# Fitting a nanobody to a PTS EIIB domain

Exposed methionines and a phenylalanine offer a binder greasy surface to bury, but at this site they lie among polar side chains and backbone groups that need hydrogen bonds once water is displaced. A binder has to satisfy both kinds of chemistry within a small space. The target is a PTS EIIB type-3 domain-containing protein from Anaerolineae, and the binder is a nanobody.

Target sequence: MSMYKVLIVCQGGMSSSFVVNKIKAAFRDHNEEIEMHAYAAMELVDYIDEVETVLVAPNVTYMMDNIEATCKAHGMEPIVIPLDYYGQMDGEAIRKLIIDSKK

Starting nanobody: QVQLQESGGGLVQAGGSLRLSCAASGSTLRLFLMGWYRQAPGKEREQVAGIFARGSLWYADSVKGRFTISRDNDTVYLQMNSLKPEDTAVYYCAAVAFIPGEPYTERDYWGQGTQVTVSS

Here is the predicted structure of the unmutated complex.
């Protein structure tokens, strides 16, 4: 058994809140545990050591240079959520991105 | 630039039904998410249900099976069945617009709220 520790970098607001809920529901449907929090790009450095996976919402890809630099400094590669997954709130597709990143 | 107007709230006995409506007006072409939140006295505002442009839905666990969200263009509806006293709250219509550009950005909009009171 493993617990997934995930951070999503996003602008905040309604869309991000719904996406987080859909991802958590997808993990629950598979009886998998996830600890997931949403933070702004400027907050990433403060929390990146607490997680194994960094997701990037489409609404903050304008900050991608900063996000990549921070992730690489901590031995990570950020995963950008495809706009169609995000726009459809496809929690299962996003869960697979997270699962596959640990393999 | 986007205005949201709720209607359909009121007083109903437990077990009863209400249908909320929310009409969006103004610059509505790029609304990709519409939904409902609620806030009971002394509690934080919570998500109730959401509907996305291509029809994907989300419901809070507390309302699944009892509430149905639907959308017709720029009007979103919440059919509330089997109402319970704990559903008593101000219900807010909410919407998100896609702001075109490089990069993609978003803008959130809120209605003024409509009171739903469920008596026991």
């Amino acid at each position: 058994m493993s617990m997934y520790k995930v951070l999503i970098v996003c602008q905040g607001g309604m869309s991000s809140s719904f996406v987080v809920n859909k991802i958590k529901a997808a993990f629950r449907d598979h009886n998998e545990e996830i600890e997931m929090h949403a933070y702004a790009a400027m907050e990433l450095v403060d929390y990146i050591d607490e997680v194994e996976t960094v997701l990037v919402a489409p609404n903050v890809t304008y900050m991608m240079d900063n996000i990549e630099a921070t992730c690489k400094a901590h031995g990570m590669e950020p995963i950008v959520i495809p706009l169609d997954y995000y726009g459809q709130m496809d929690g299962e597709a996003i869960r697979k991105l997270i699962i596959d990143s640990k393999k | 630039q986007v205005q949201l107007q709720e209607s359909g709230g009121g007083l109903v006995q437990a077990g009863g039904s209400l249908r909320l409506s929310c009409a969006a007006s103004g610059s509505t072409l790029r609304l990709f998410l519409m939904g409902w939140y609620r806030q009971a006295p002394g509690k934080e505002r919570e998500q109730v249900a959401g509907i996305f442009a291509r029809g994907s839905l989300w419901y809070a666990d507390s309302v699944k099976g009892r509430f149905t969200i639907s959308r017709d263009n720029d009007t979103v509806y919440l059919q509330m069945n089997s109402l319970k006293p704990e559903d008593t709250a101000v219900y807010y219509c909410a919407a998100v617009a896609f702001i075109p550009g490089e990069p993609y950005t978003e803008r959130d909009y809120w209605g003024q709220g409509t009171q739903v009171t469920v008596s026991s």

Every structure and binding effect described here is a computational prediction, not a measurement. Residues are numbered sequentially along each chain, without an antibody numbering scheme.

At the start, the binder's Y37, A94, V96, D108 and W110 surround target M14, while its L33, Y37, Q47, F52 and W58 meet target F18. Each design adds mutations to the incumbent, the best design so far, and is judged against it.

## S56R + Y104R

Binder S56, in CDR2, grazes target K22, Q88 and M89, while Y104, in CDR3, rests on target P58 and N59. Changing both to arginine likely makes a far looser binder. No reliable pose emerges, so contacts cannot explain the loss, and the starting design remains the incumbent.

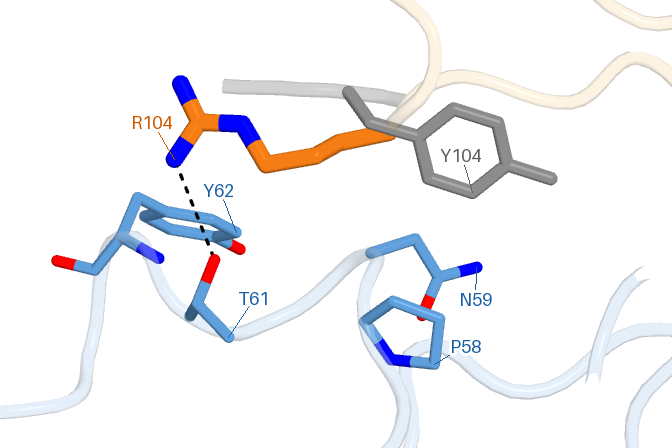
Y104R near target P58, N59, T61 and Y62, with the old side chain gray, the new one orange and target residues blue. Only one of the repeated predictions is pictured each time, with dashes for its possible hydrogen bonds; the text follows the consensus of the predictions, so the two can differ.

## F52T + F98W

Binder F52, in CDR2, lies against target F18 and M89, while F98, in CDR3, has no lasting contact. The pair makes the predicted interaction much stronger and becomes the incumbent. T52 still meets target M89, and W98 reaches target L83. Relieved crowding, added hydrophobic contact or both could be responsible.

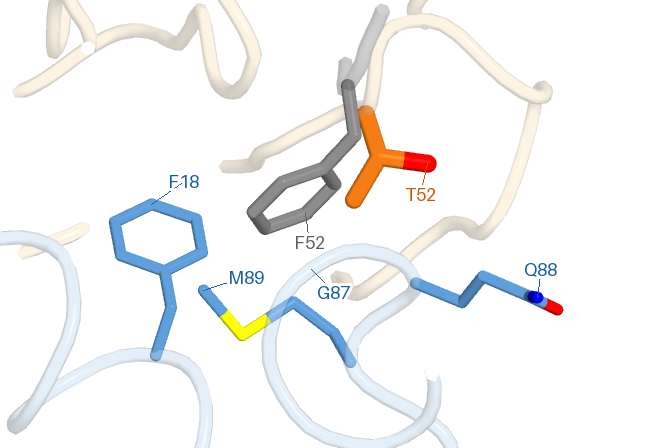
F52T beside target F18, G87, Q88 and M89.

## R54K + S56F + Y109L

In CDR2, R54 leans on target Q88, and S56 hydrogen-bonds to target K22 and the Q88 backbone. CDR3's Y109 only brushes target M14. These mutations are predicted to weaken binding and are dropped.

K54 adds a backbone hydrogen bond to target Q88, and L109 stays peripheral. F56 lies against target Q88 and D90 but cannot make serine's hydrogen bonds, a plausible cost on this polar patch.

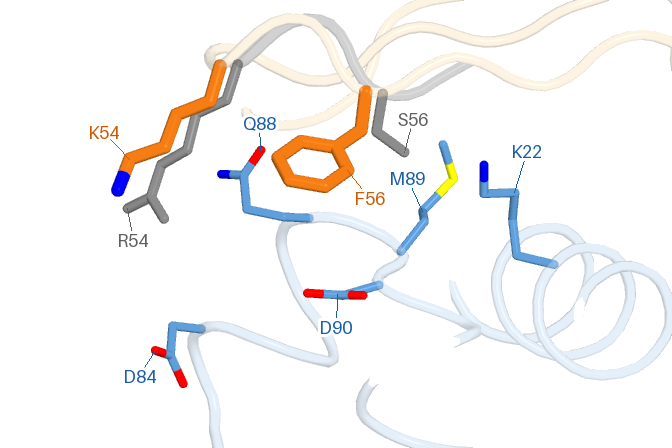
S56F and R54K with target K22, D84, Q88, M89 and D90.

## T52W + Y104R

Binder T52 touches target M89, and Y104 covers target P58, N59 and L83. As modelled, this pair appears to impair binding, so the incumbent stays. W52 spreads across target G87, Q88 and M89, R104 shifts to target Y62, and binder D61 loses its salt bridge to target R28. The tryptophan's wider contact may not repay the lost tyrosine packing, or its bulk may itself be a burden.

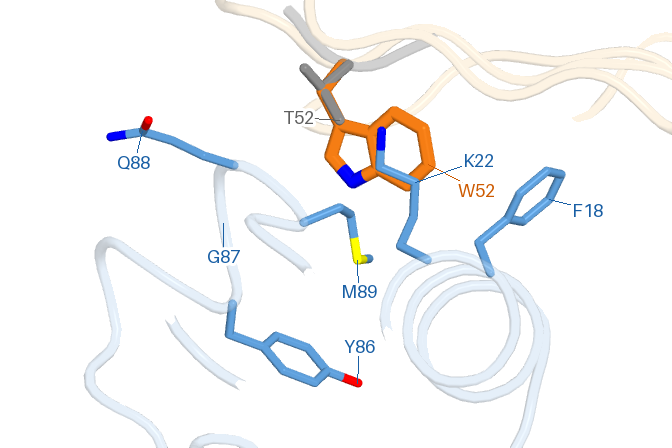
T52W among target F18, K22, Y86, G87, Q88 and M89.

## L33I + G50N + A94I

CDR1's L33 contacts target F18, CDR2's G50 skims the same ring, and CDR3's A94 meets target M14. Predicted engagement falls, and the design is set aside. All three new side chains touch target F18, but binder Y37 loses target M14 and binder F32 loses target S15. Extra bulk in the middle of the interface may displace its neighbours.

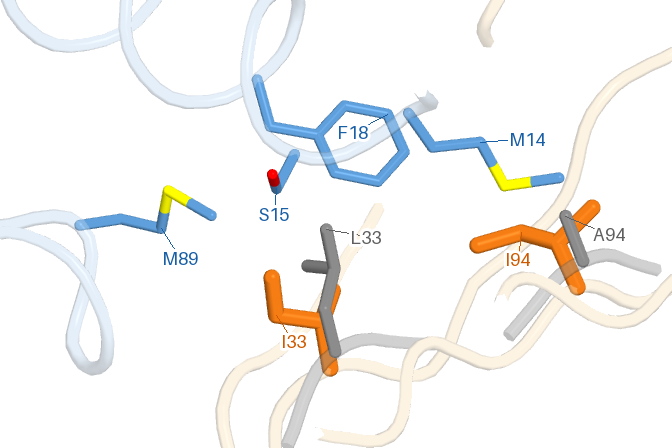
L33I and A94I with target M14, S15, F18 and M89.

## L57T

Binder L57, in CDR2, hydrogen-bonds through its backbone to target K22. L57T likely makes the binder neither tighter nor looser than the incumbent in the model, and is not kept. Threonine preserves the bond, as expected when the side chain takes no part in it.

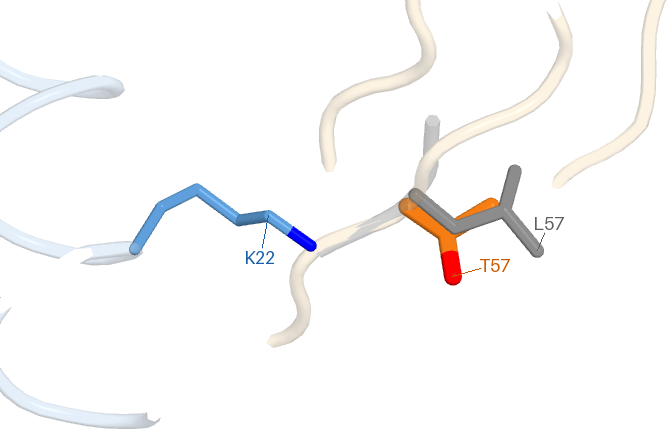
L57T beside target K22.

## V96R

Binder V96, in CDR3, sits against target M14. Arginine here makes the computed interaction far weaker and is rejected. The complex has no dependable pose to inspect, but a long, charged side chain probably fits poorly where a compact, nonpolar one meets methionine.

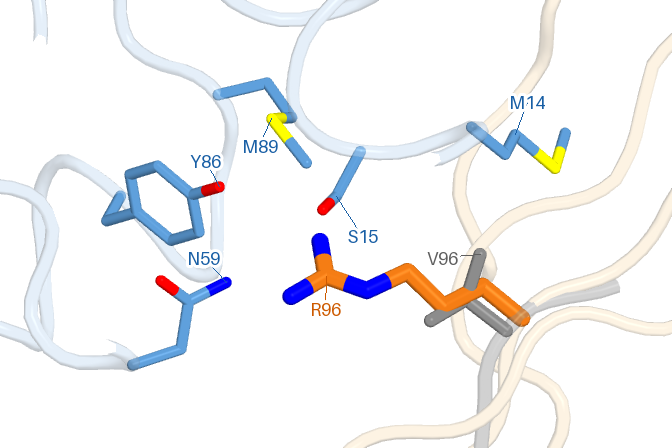
V96R with target M14, S15, N59, Y86 and M89.

## W58M + Y104I

CDR2's W58 lies along target N21 and K22, while binder Y104 spans target P58, N59 and L83. Replacing both aromatics is predicted to weaken binding, and the incumbent holds. M58 contacts target F18 instead, and I104 retains only target L83. The smaller side chains probably cover less surface, though their separate costs are unknown.

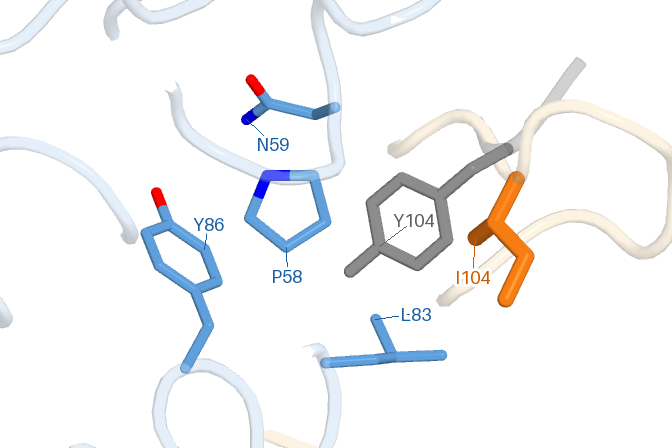
Y104I near target P58, N59, L83 and Y86.

## L33D + R54Y + Y104F

Binder L33 meets target F18, R54 meets target Q88, and Y104 meets target P58, N59 and L83. The modelled combination appears to impair binding severely and is discarded. With no trustworthy pose, the cause is uncertain. L33D is the chemical suspect, since burying a carboxylate against phenylalanine strips away water without supplying a partner.

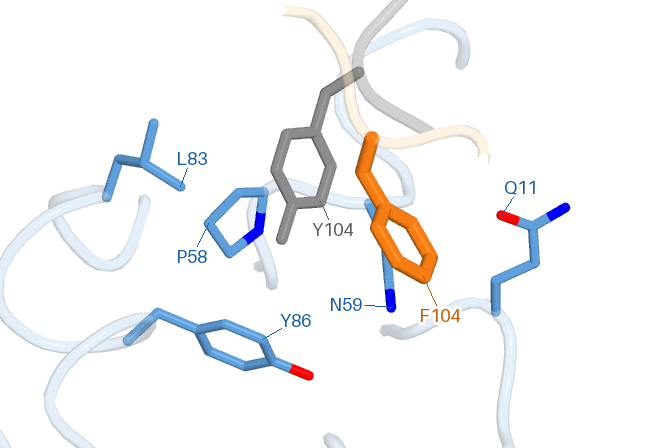
Y104F, laid onto the incumbent's pose, with target Q11, P58, N59, L83 and Y86.

## D108S

CDR3's D108 both touches target M14 and hydrogen-bonds to its backbone. With serine, computed engagement is reduced, so aspartate stays. S108 keeps the touch but loses the bond, probably because it is too short. Farther away, binder S56 loses its bond to target K22, and binder D61 its salt bridge to target R28.

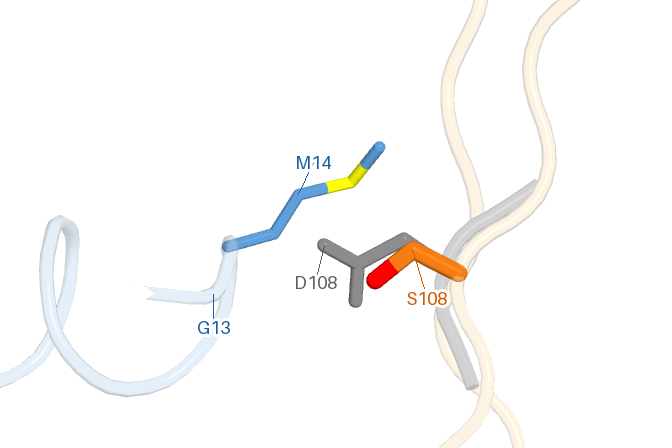
D108S beside target G13 and M14.

## T52A

Binder T52 rests on target M89. Trimming it to alanine is expected to give a tighter binder, and this design becomes the incumbent.

A52 touches target Q88, while binder L33 picks up target M89. Binder R54 gains a backbone hydrogen bond to target Q88, and S56 trades its bond to target K22 for one to the target's M89 backbone. A smaller side chain seems to let CDR2 settle more closely.

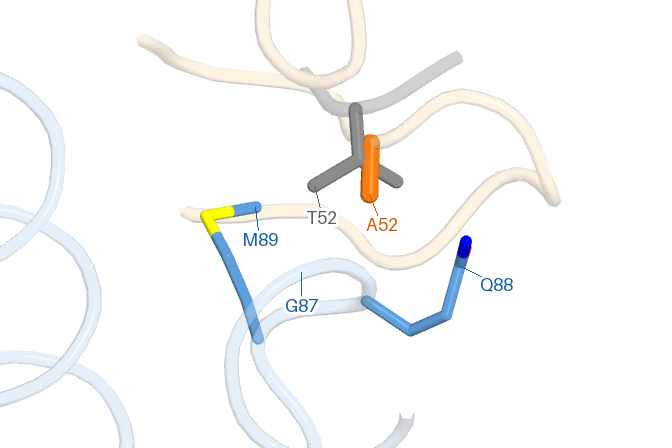
T52A with target G87, Q88 and M89.

## R54G + P103Y + Y104L

Binder R54 touches target Q88 and bonds to it through the backbone. In CDR3, P103 meets target Y62, and Y104 covers target P58, N59 and L83. The predicted interaction is neither stronger nor weaker, so the incumbent is unchanged.

G54 keeps the backbone bond, Y103 adds target T61, and L104 retains only target P58. Gains and losses may cancel.

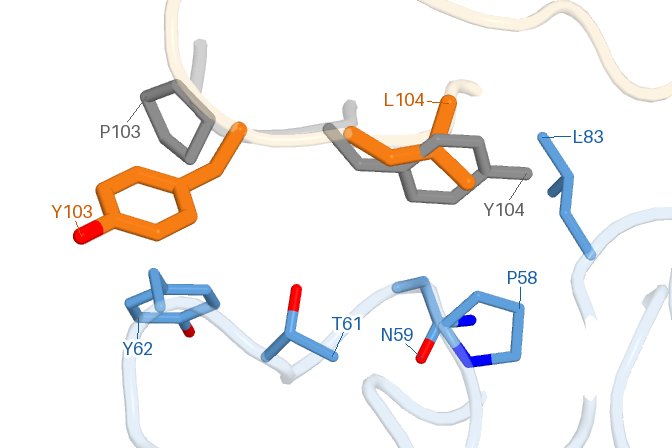
Y104L and P103Y with target P58, N59, T61, Y62 and L83.

## F32Y + G50E + V96T

CDR1's F32 contacts target S15 and G87, binder G50 grazes target F18 and M89, and V96 abuts target M14. Together the mutations are predicted to weaken binding greatly, and none is kept.

Y32 retains only target G87, and T96 scarcely reaches target M14. E50 meets target F18, which loses contact with binder Y37 and Q47. Polar groups probably disrupt the packing around both hydrophobic residues.

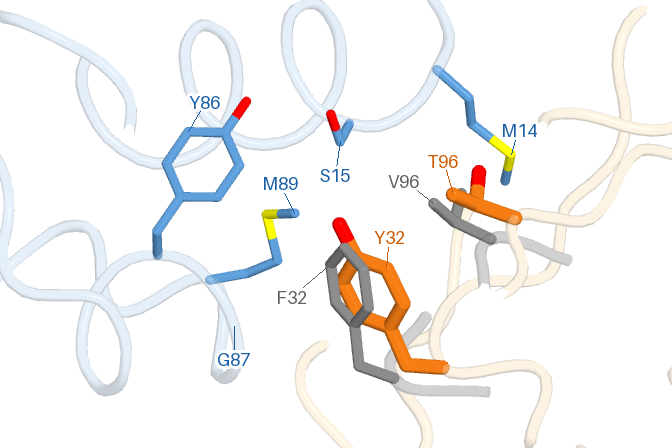
F32Y and V96T with target M14, S15, Y86, G87 and M89.

## A53S + P100Y + P103Y

CDR2's A53 just brushes target Q88. In CDR3, P100 makes no consistent contact and P103 touches target Y62. In the model, this combination appears to enhance binding, and it becomes the incumbent.

S53 hydrogen-bonds to target Q88, Y100 reaches target L83, and Y103 covers target T61 and Y62. Binder W98 also extends over target P58, N59 and Y86. These additions seem to outweigh some lost packing at target M14 and S15, although no single mutation can take the credit.

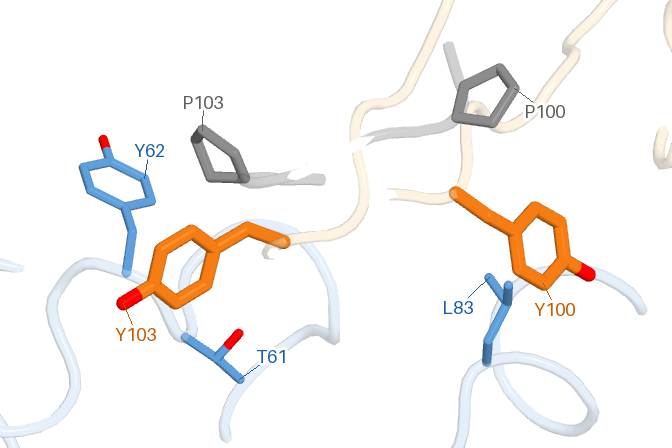
P103Y and P100Y with target T61, Y62 and L83.

## R30S + S56N + L57T

CDR1's R30 skims target Q88. Binder S56 touches target M89 and bonds to its backbone, while the backbone of L57 bonds to target K22. Predicted engagement drops below that of the incumbent, which stays.

S30 has no lasting contact, T57 keeps its bond, and N56 bonds to target K22 and the Q88 and M89 backbones. These contacts do not readily explain the loss. L57T alone is neutral in an earlier design, which points toward the other two mutations.

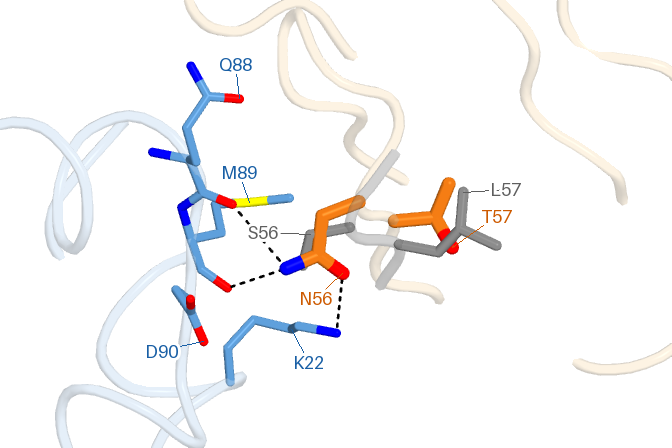
S56N and L57T with target K22, Q88, M89 and D90.

## L33N + Y104F

Binder L33 now bridges target F18 and M89, and Y104 lies on target P58 and L83. The pair is expected to make a much looser binder and is rejected. No convincing pose results. Because phenylalanine preserves the aromatic ring, the likelier culprit is a polar amide between two greasy target side chains.

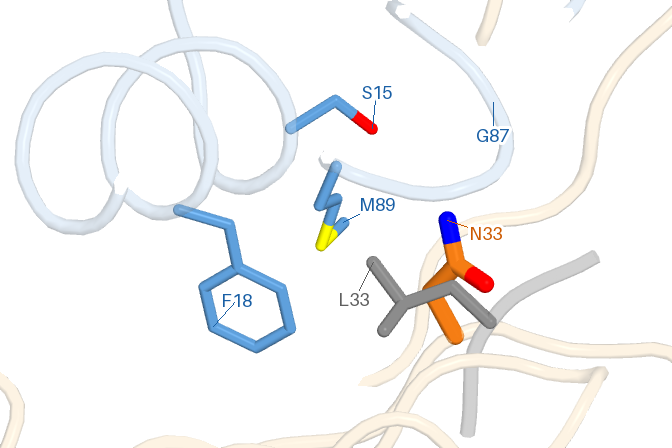
L33N near target S15, F18, G87 and M89.

## G50Y

Binder G50 makes only glancing contact with target F18 and M89. Tyrosine makes the predicted interaction far weaker, so glycine stays. Y50 contacts both target residues, while binder S56 loses its packing against target M89. The ring probably wedges into space the partners need for a close approach, consistent with the losses in designs carrying G50N and G50E.

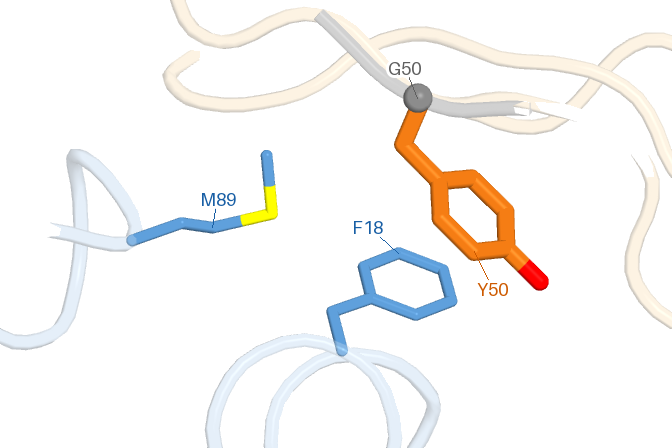
G50Y beside target F18 and M89.

## F52A + A53S + F98W + P100Y + P103Y

The best design overall carries these five mutations and is predicted to bind far more strongly than the start, with a confidently modelled interface. One possible liability is binder K64, which lies near the like-charged target R28.

Final sequence: QVQLQESGGGLVQAGGSLRLSCAASGSTLRLFLMGWYRQAPGKEREQVAGIASRGSLWYADSVKGRFTISRDNDTVYLQMNSLKPEDTAVYYCAAVAWIYGEYYTERDYWGQGTQVTVSS

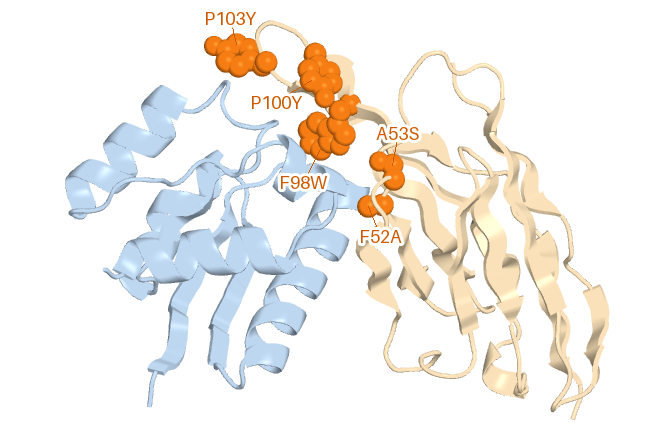
The whole final complex, with the target pale blue, the binder pale orange and side chains that differ from the start as orange spheres.

## What this target wants from a binder

The predictions favor a closely fitted, largely nonpolar center. Binder A94, V96 and W110 surround target M14, with D108 bonding to its backbone and E106 to target S15. Binder L33, Y37, Q47 and W58 cover target F18.

In CDR2, they favor small side chains: glycine at 50, alanine at 52, and serines at 53 and 56 that hydrogen-bond to target Q88 and M89. Binder position 57 works through its backbone and tolerates threonine. In CDR3, they favor aromatics at 98, 100, 103 and 104, spread over target P58, Y62 and L83, although that evidence comes entirely from combined mutations.

The clearest things to avoid in the binder are bulk at 50, arginine at 96 and loss of the D108 hydrogen bond. Polar residues at 33 and larger ones at 56 also look unfavorable, though neither is tested alone. Added contacts are no guarantee of better predicted binding here, and removing atoms can help.